Designing an antibody Fv against a DUF982 domain-containing protein from Mesorhizobium

Target sequence: MSNRALRFECVMEPNGRWMVWDAMLNLPAQFSALALIGLCHDEAVSLCRLLNETASETDAIYARQSQAS

Starting heavy and light chains, each numbered sequentially: VH: EVQLVESGGGVVQPGGSLRLSCAASGFTFSDYAMHWVRQAPGKGLEWVSVIQDGTDSTYYADSVKGRFSISRDDSKNSLYLQMNSLRTEDTALYYCAKDQITYINGVPVSIGALDVWGQGTTVTVSS VL: QSVLTQPPSASGTPGQRVTISCSGSSSNIGGNGVNWYQQLPGTAPKLLIYSNSNRPSGVPDRFSGSKSGTSASLAISGLQSEDEADYYCAAYDISTGVVFGGGTKLTVL

In silico complex, binder last:
Amino acid sequence: MSNRALRFECVMEPNGRWMVWDAMLNLPAQFSALALIGLCHDEAVSLCRLLNETASETDAIYARQSQAS
Amino acid sequence: EVQLVESGGGVVQPGGSLRLSCAASGFTFSDYAMHWVRQAPGKGLEWVSVIQDGTDSTYYADSVKGRFSISRDDSKNSLYLQMNSLRTEDTALYYCAKDQITYINGVPVSIGALDVWGQGTTVTVSS
Amino acid sequence: QSVLTQPPSASGTPGQRVTISCSGSSSNIGGNGVNWYQQLPGTAPKLLIYSNSNRPSGVPDRFSGSKSGTSASLAISGLQSEDEADYYCAAYDISTGVVFGGGTKLTVL
């Protein structure tokens, strides 16, 4: 986990709130059609951690694709 | 019964200050983000500020940033709005409102849907 | 000028279906859920619809909401005289925070 590119990142919005960014899809992360934007920092960090943990197989695929390019 | 009751409104001159209070009951106050929303006479709704649950995270509309300060005291189930450097355009009925939360794999997230509102308290800023 | 645009008024007769539009942008409606509020004369706003189409407990199913792209719509079927109120759409905007539409005054004829 620590040596691979993480799919999800915490990104600050222009207004100082936070979003969870999906680096694989290059858009705000989606959960059941809800965009993860307008979060406080703690929410964004928690969701980022959770999504990276639950996407471990996807992270491995993403990391391999990034290395191959 | 979930209730929000605002107080502390009044008449002040431009440049003056007021402190609004909102007393909450019927729910676990500390679990929810809380908002202030205002409505000028004969006008629509304008969001003012939010304070998140269990933290000092606060956000403001550009029109009040630097002049207003939102705070909460979870031990008293109370929300506050300190309003400084008041202007005539701050004249409005001020509502306190409770946010909803949803859960994303066990993580609570405030969704910006204001499901309980108080009756409002009137602030008049005039010479 | 509201970030979210609503018609200033709408009208219908009892029993009819009325729709109220809300137009925004990719920084608000396009990326997030739309909420609707009803404000009866002399009262506080009441949450009517949240996250585009969900009804809180106690809101009749004749109220419905939808979203397409950067626009949202509130529909009221079986219009009743007590539906005469101001209606506001709301959404989160990544630049300005929570934003409301200018409101629509619904008259029941």

All structures and binding outcomes here are computer predictions, not measurements.

1. Can I order heavy Y59N, heavy S110T and light I94Y together without worrying about losing binding? No, binding is predicted to drop. In the starting design, heavy Y59 rests against target R17 and heavy S110 grazes target E43. Light I94 lies against target E13 and hydrogen-bonds through its backbone to target N15. The variant has no reliable pose, and no single swap can be blamed.

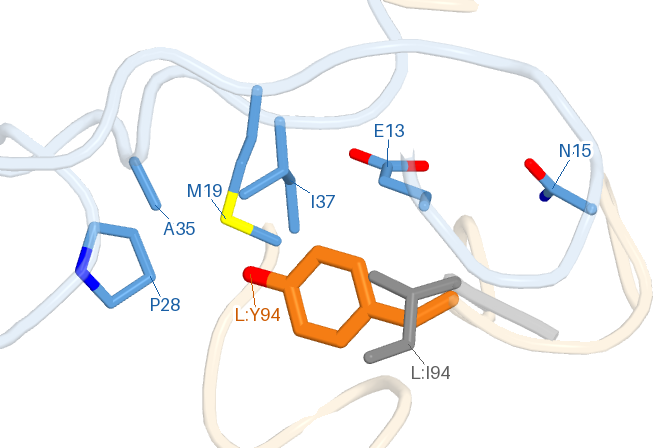
Light I94Y overlaid on the earlier pose near target E13 and N15, with old side chains gray, new ones orange and target residues blue. Dashes in these pictures mark polar contacts in a single prediction; the description keeps to bonds found in a majority of the models.

2. How do light Y92F and S95Y compare with the running best? They probably underperform it. Light Y92, in CDR-L3, hydrogen-bonds to target E13 and N15 and packs against E13, R17, I37 and G38. Phenylalanine keeps the ring but lacks the hydroxyl, which may explain the uncertain pose. The added bulk at light 95, beside target P14 and N15, could also contribute.

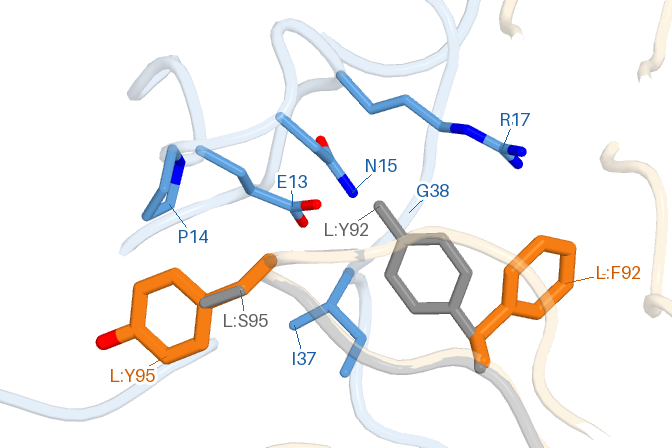
Light Y92F and S95Y overlaid on the earlier pose near target E13, P14 and N15.

3. Is a variant with heavy V50L, light Y92T and light G97D worth synthesizing if my goal is tighter predicted binding? No, it is predicted to bind worse, and the model cannot place it confidently. Threonine has a hydroxyl but lacks tyrosine's reach and broad face. The other swaps enlarge residues that only brushed the target, heavy V50 at R17 and light G97 at N15 and R17.

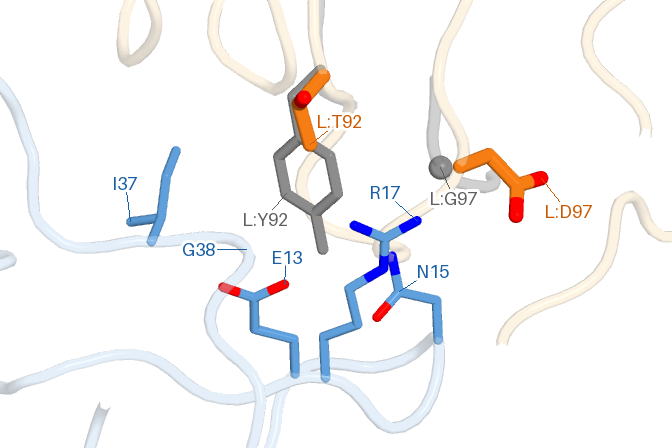
Light Y92T and G97D overlaid on the earlier pose near target E13, N15 and R17.

4. Which way does binding move with heavy V107M and light I94N? Downward, by prediction, with no settled pose. Heavy V107, in CDR-H3, packs against L47 on a target helix. Methionine is longer and more flexible, while asparagine at light 94 replaces the hydrocarbon lying against target E13 with a polar group. Either could loosen the fit.

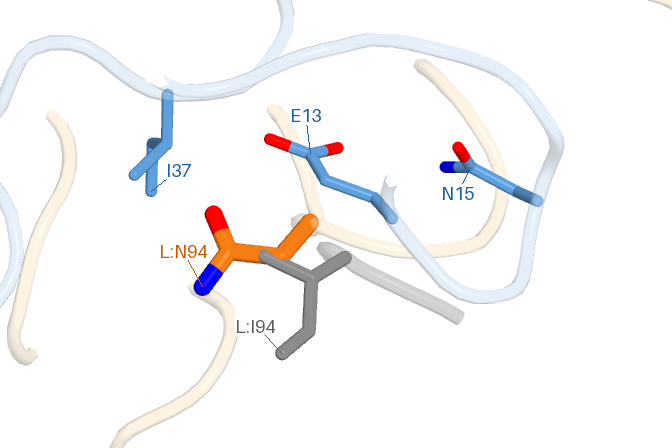
Light I94N overlaid on the earlier pose near target E13, N15 and I37.

5. Can I order light G31S and Y92N without risking binding? No, weaker binding is expected, and the model finds no dependable pose. Light G31 only skims target A35 and I37, so the larger sacrifice seems to be light Y92. Asparagine can hydrogen-bond, but it is probably too short to span the same target residues.

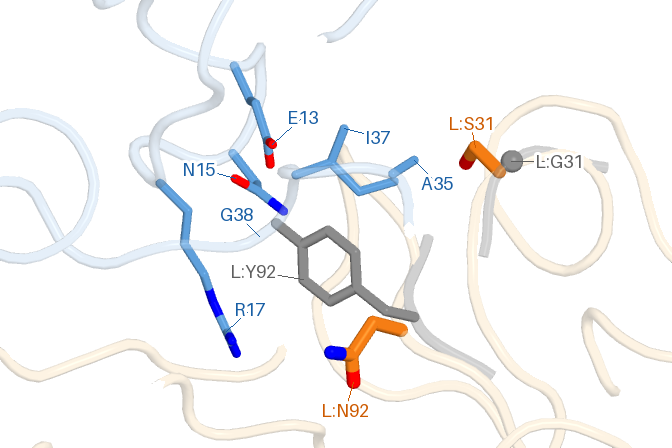
Light Y92N and G31S overlaid on the earlier pose near target E13, N15, A35 and I37.

6. How does heavy I104V with light Y92F measure up to the running best? It probably falls short, and its placement is uncertain. Valine trims a carbon from the side chain nestled against target F31 and L47, and light 92 again loses its hydroxyl. Both swaps look conservative, but both alter residues in close contact with the target.

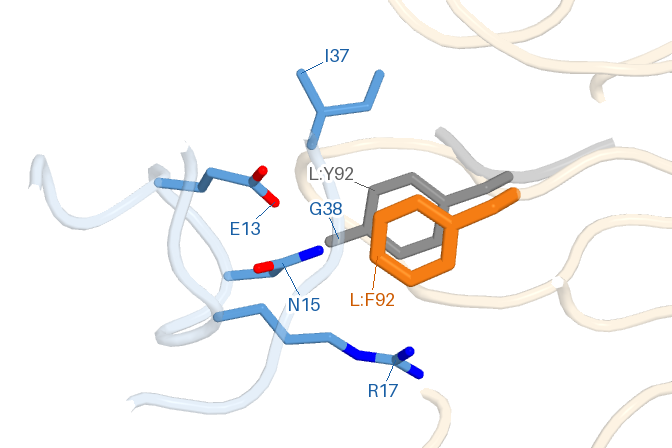
Light Y92F overlaid on the earlier pose near target E13, N15 and I37.

7. Is heavy V107M with light Y92F worth making? No, it is predicted to bind worse, again without a trustworthy pose. The swaps alter the residues facing target L47 and the target E13 and N15 pair. Every replacement of light Y92 has now fared poorly, suggesting that both ring and hydroxyl matter, although each came with other swaps.

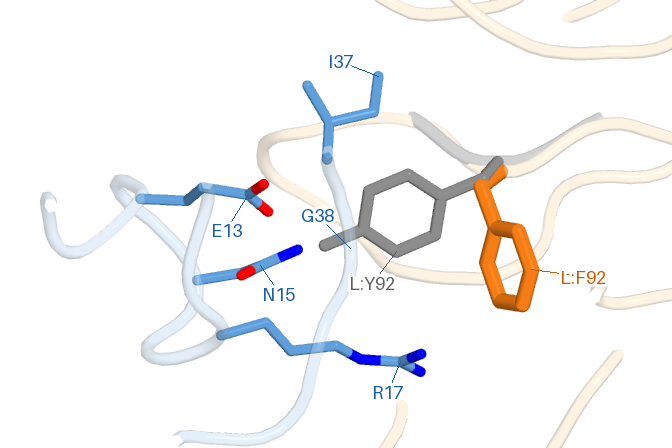
Light Y92F overlaid on the earlier pose near target E13, N15, R17 and G38.

8. In which direction do light G31N and S95H move binding? Upward: predicted binding improves. Both original residues sat at the fringe of the interface. Now light N31 packs against target P28 and light H95 against target P14. Proline rings offer nonpolar surface that larger side chains can plausibly reach and cover. Both swaps enter the running best.

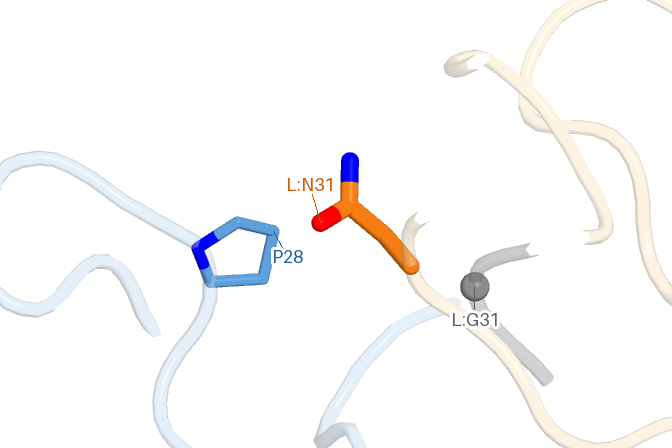
Light G31N beside target P28.

9. Can I safely order heavy Q52K and I104Y? No, predicted binding falls sharply and no convincing pose remains. Heavy I104 sits among target F31, L36 and L47, a hydrophobic patch where tyrosine may be too bulky or too polar. Lysine at heavy 52 might seem suited to nearby target E43, but nothing here shows such a pairing.

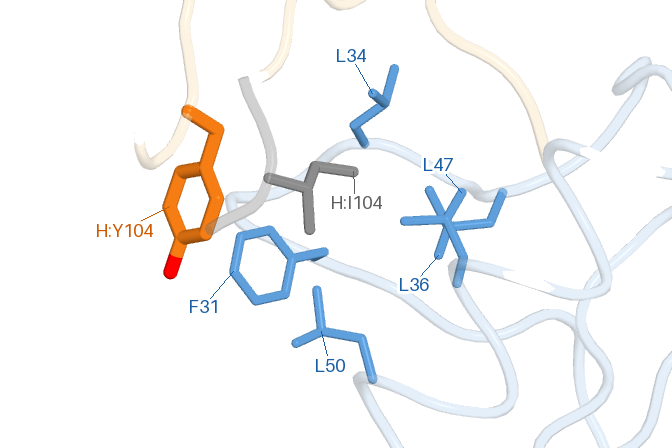
Heavy I104Y overlaid on the earlier pose near target F31, L36 and L47.

10. How do heavy S57D, Y59F and Y103I fare against the running best? They probably outperform it. In CDR-H2, heavy S57 merely brushed target C40, whereas D57 packs against it and forms a salt bridge with target R17. Heavy F59 keeps the ring's contact with R17 and adds target N15. Heavy 103 has no steady contact before or after. Elsewhere, heavy N105 trades packing on target L50 for a hydrogen bond to T54, light N32 gains target A35, and light Y92 leaves R17. The charge pair is a plausible cause, though untested alone, and all three swaps are kept.

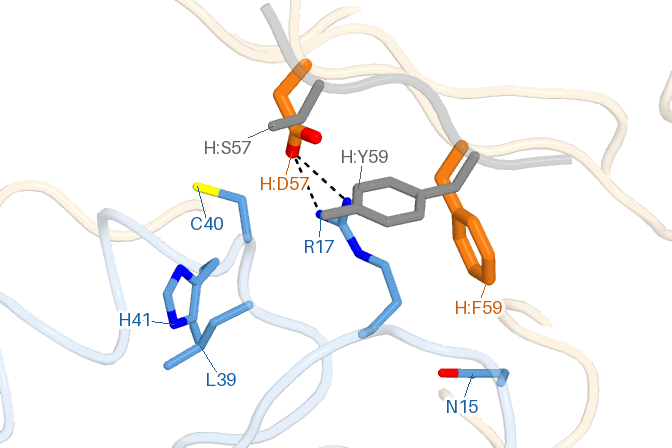
Heavy Y59F and S57D near target N15, R17 and C40.

11. Are heavy F59Y and light G97E worth synthesizing together? No, the variant is predicted to bind far worse, and the pose becomes unreliable. The starting design accommodated tyrosine at heavy 59, so suspicion leans toward light E97. It puts a long, charged side chain where glycine just grazed target N15. Aspartate there also accompanied a loss in step 3, hinting at limited room or a poor site for an acid.

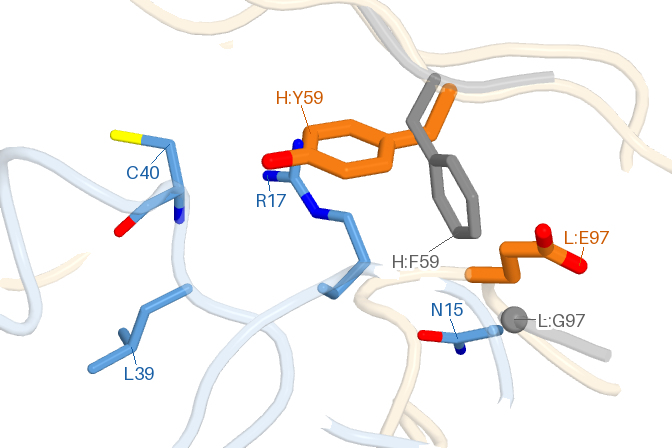
Heavy F59Y and light G97E overlaid on the earlier pose near target N15 and R17.

12. Where does binding go with heavy D57W, heavy F59T and light N52D? Steeply downward in the prediction, with no credible pose. Tryptophan cannot make the salt bridge to target R17, and threonine removes the ring lying against target N15 and R17. Losing both seems more consequential than changing light N52, which scarcely reaches target A33.

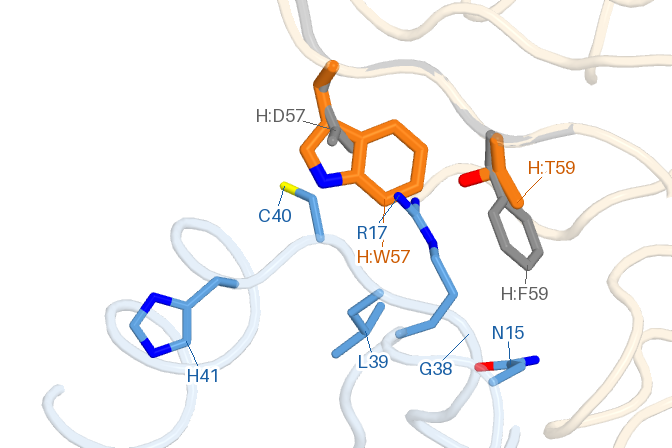
Heavy D57W and F59T overlaid on the earlier pose near target N15, R17 and C40.

13. Can I order light N31K and N32S without losing binding? Yes, binding is expected to improve. Light N31 has by now only a glancing contact with target P28, while K31 packs against it, presumably using its long hydrocarbon stem. Light S32 gives up the asparagine's packing on target A35 and I37, so contacts only partly explain the gain. Both swaps carry forward.

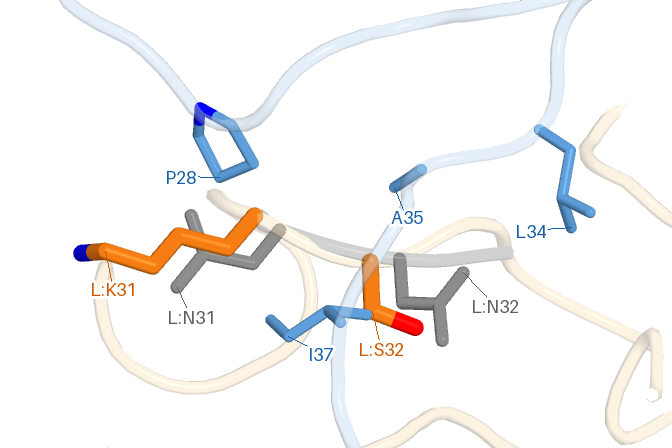
Light N31K and N32S near target P28, A35 and I37.

14. How do heavy Q52Y and I103Y compare with the running best? They probably underperform it. Heavy Q52 hardly met target R17, whereas Y52 hydrogen-bonds to it and to the target G38 backbone, and packs against C40. Heavy Y103 just brushes target F31. Despite these and other added contacts, heavy D57 loses its salt bridge, heavy F59 leaves target N15, and heavy D53 nears the like-charged target E43. Those costs may outweigh the gains.

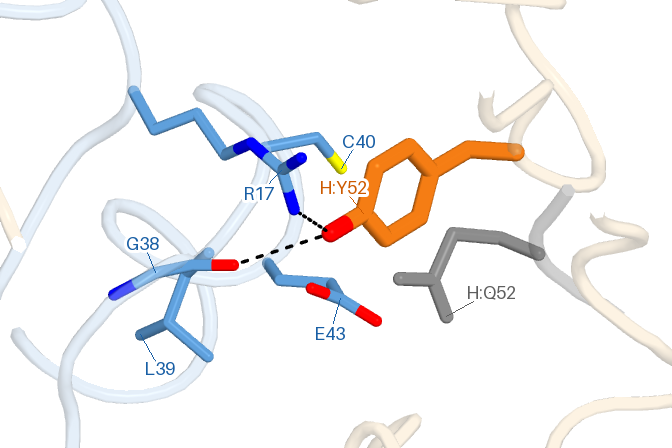
Heavy Q52Y near target R17, G38, C40 and E43.

15. Is heavy T58W with light I94Y worth making if I want tighter predicted binding? No, it is expected to bind worse. Heavy 58 remains marginal to target R17. Light Y94 keeps the isoleucine's packing on target E13 and P14 and its backbone hydrogen bonds to N15. The contacts do not explain this decline.

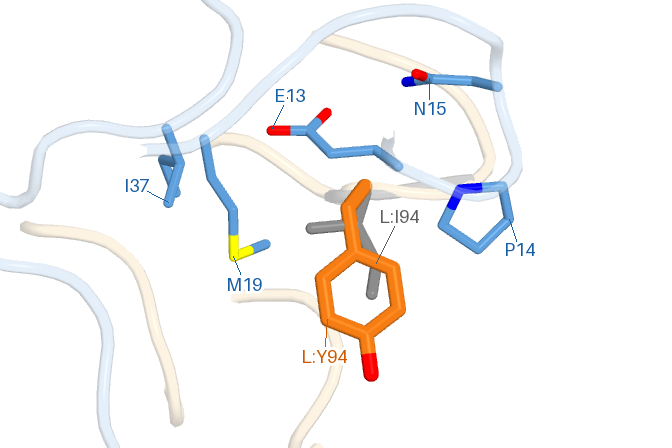
Light I94Y near target E13, P14 and N15.

16. Which way do heavy Q52Y, T58W and P108N move binding? Upward: the model predicts an improvement. Heavy Y52 now packs against target R17, and unlike in step 14, the heavy D57 salt bridge survives, which may be the important difference. Heavy 58 and 108 still only graze target R17 and E43, respectively. Heavy N105 regains target L50, but heavy V107 and V109 release target L47, and heavy D53 nears E43. Removing a proline may let CDR-H3 settle differently, though no swap is isolated. All three are kept, including two that appeared in weaker combinations.

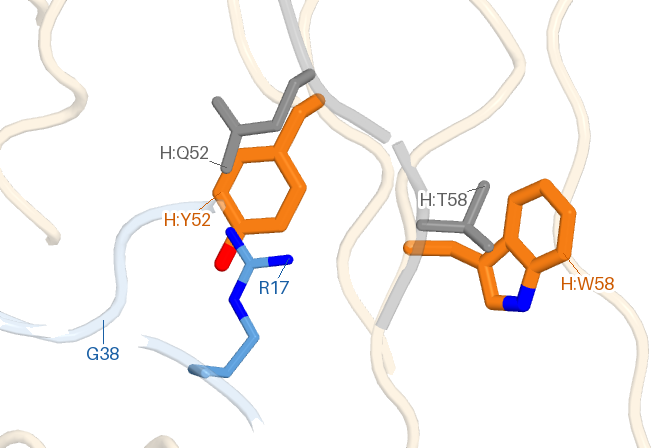
Heavy Q52Y and T58W near target R17 and G38.

Step 16 gives the best design overall, with a confidently modelled interface and predicted binding far better than the start: VH: EVQLVESGGGVVQPGGSLRLSCAASGFTFSDYAMHWVRQAPGKGLEWVSVIYDGTDDWFYADSVKGRFSISRDDSKNSLYLQMNSLRTEDTALYYCAKDQITIINGVNVSIGALDVWGQGTTVTVSS VL: QSVLTQPPSASGTPGQRVTISCSGSSSNIGKSGVNWYQQLPGTAPKLLIYSNSNRPSGVPDRFSGSKSGTSASLAISGLQSEDEADYYCAAYDIHTGVVFGGGTKLTVL

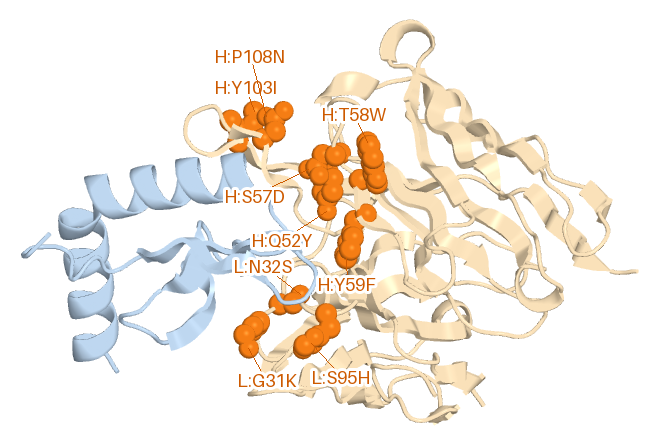
The final complex, with the target pale blue, the binder pale orange and side chains that differ from the start as orange spheres.

What does this target want from a binder? At target E13 and N15, the predictions favor tyrosine at light 92, offering a ring and a hydroxyl, and isoleucine at light 94, whose backbone bonds to N15. Around target R17, they favor an acid at heavy 57 and aromatic rings at heavy 59 and 52, provided the salt bridge survives.

The nonpolar surfaces appear to suit isoleucine at heavy 104 against target F31 and L47, with heavy N105 on L50 and heavy I111 on L34. At the rim, the predictions favor side chains with some reach: lysine at light 31 against target W21 and P28, and histidine at light 95 against P14.

They disfavor variants that replace light Y92 or I94, resize heavy I104, put an acid at light 97, or strip the acid and ring from heavy 57 and 59. Heavy D53 remains near target E43, a possible repulsion that no step tests directly. Because every step combined swaps, these preferences are inferences about each position.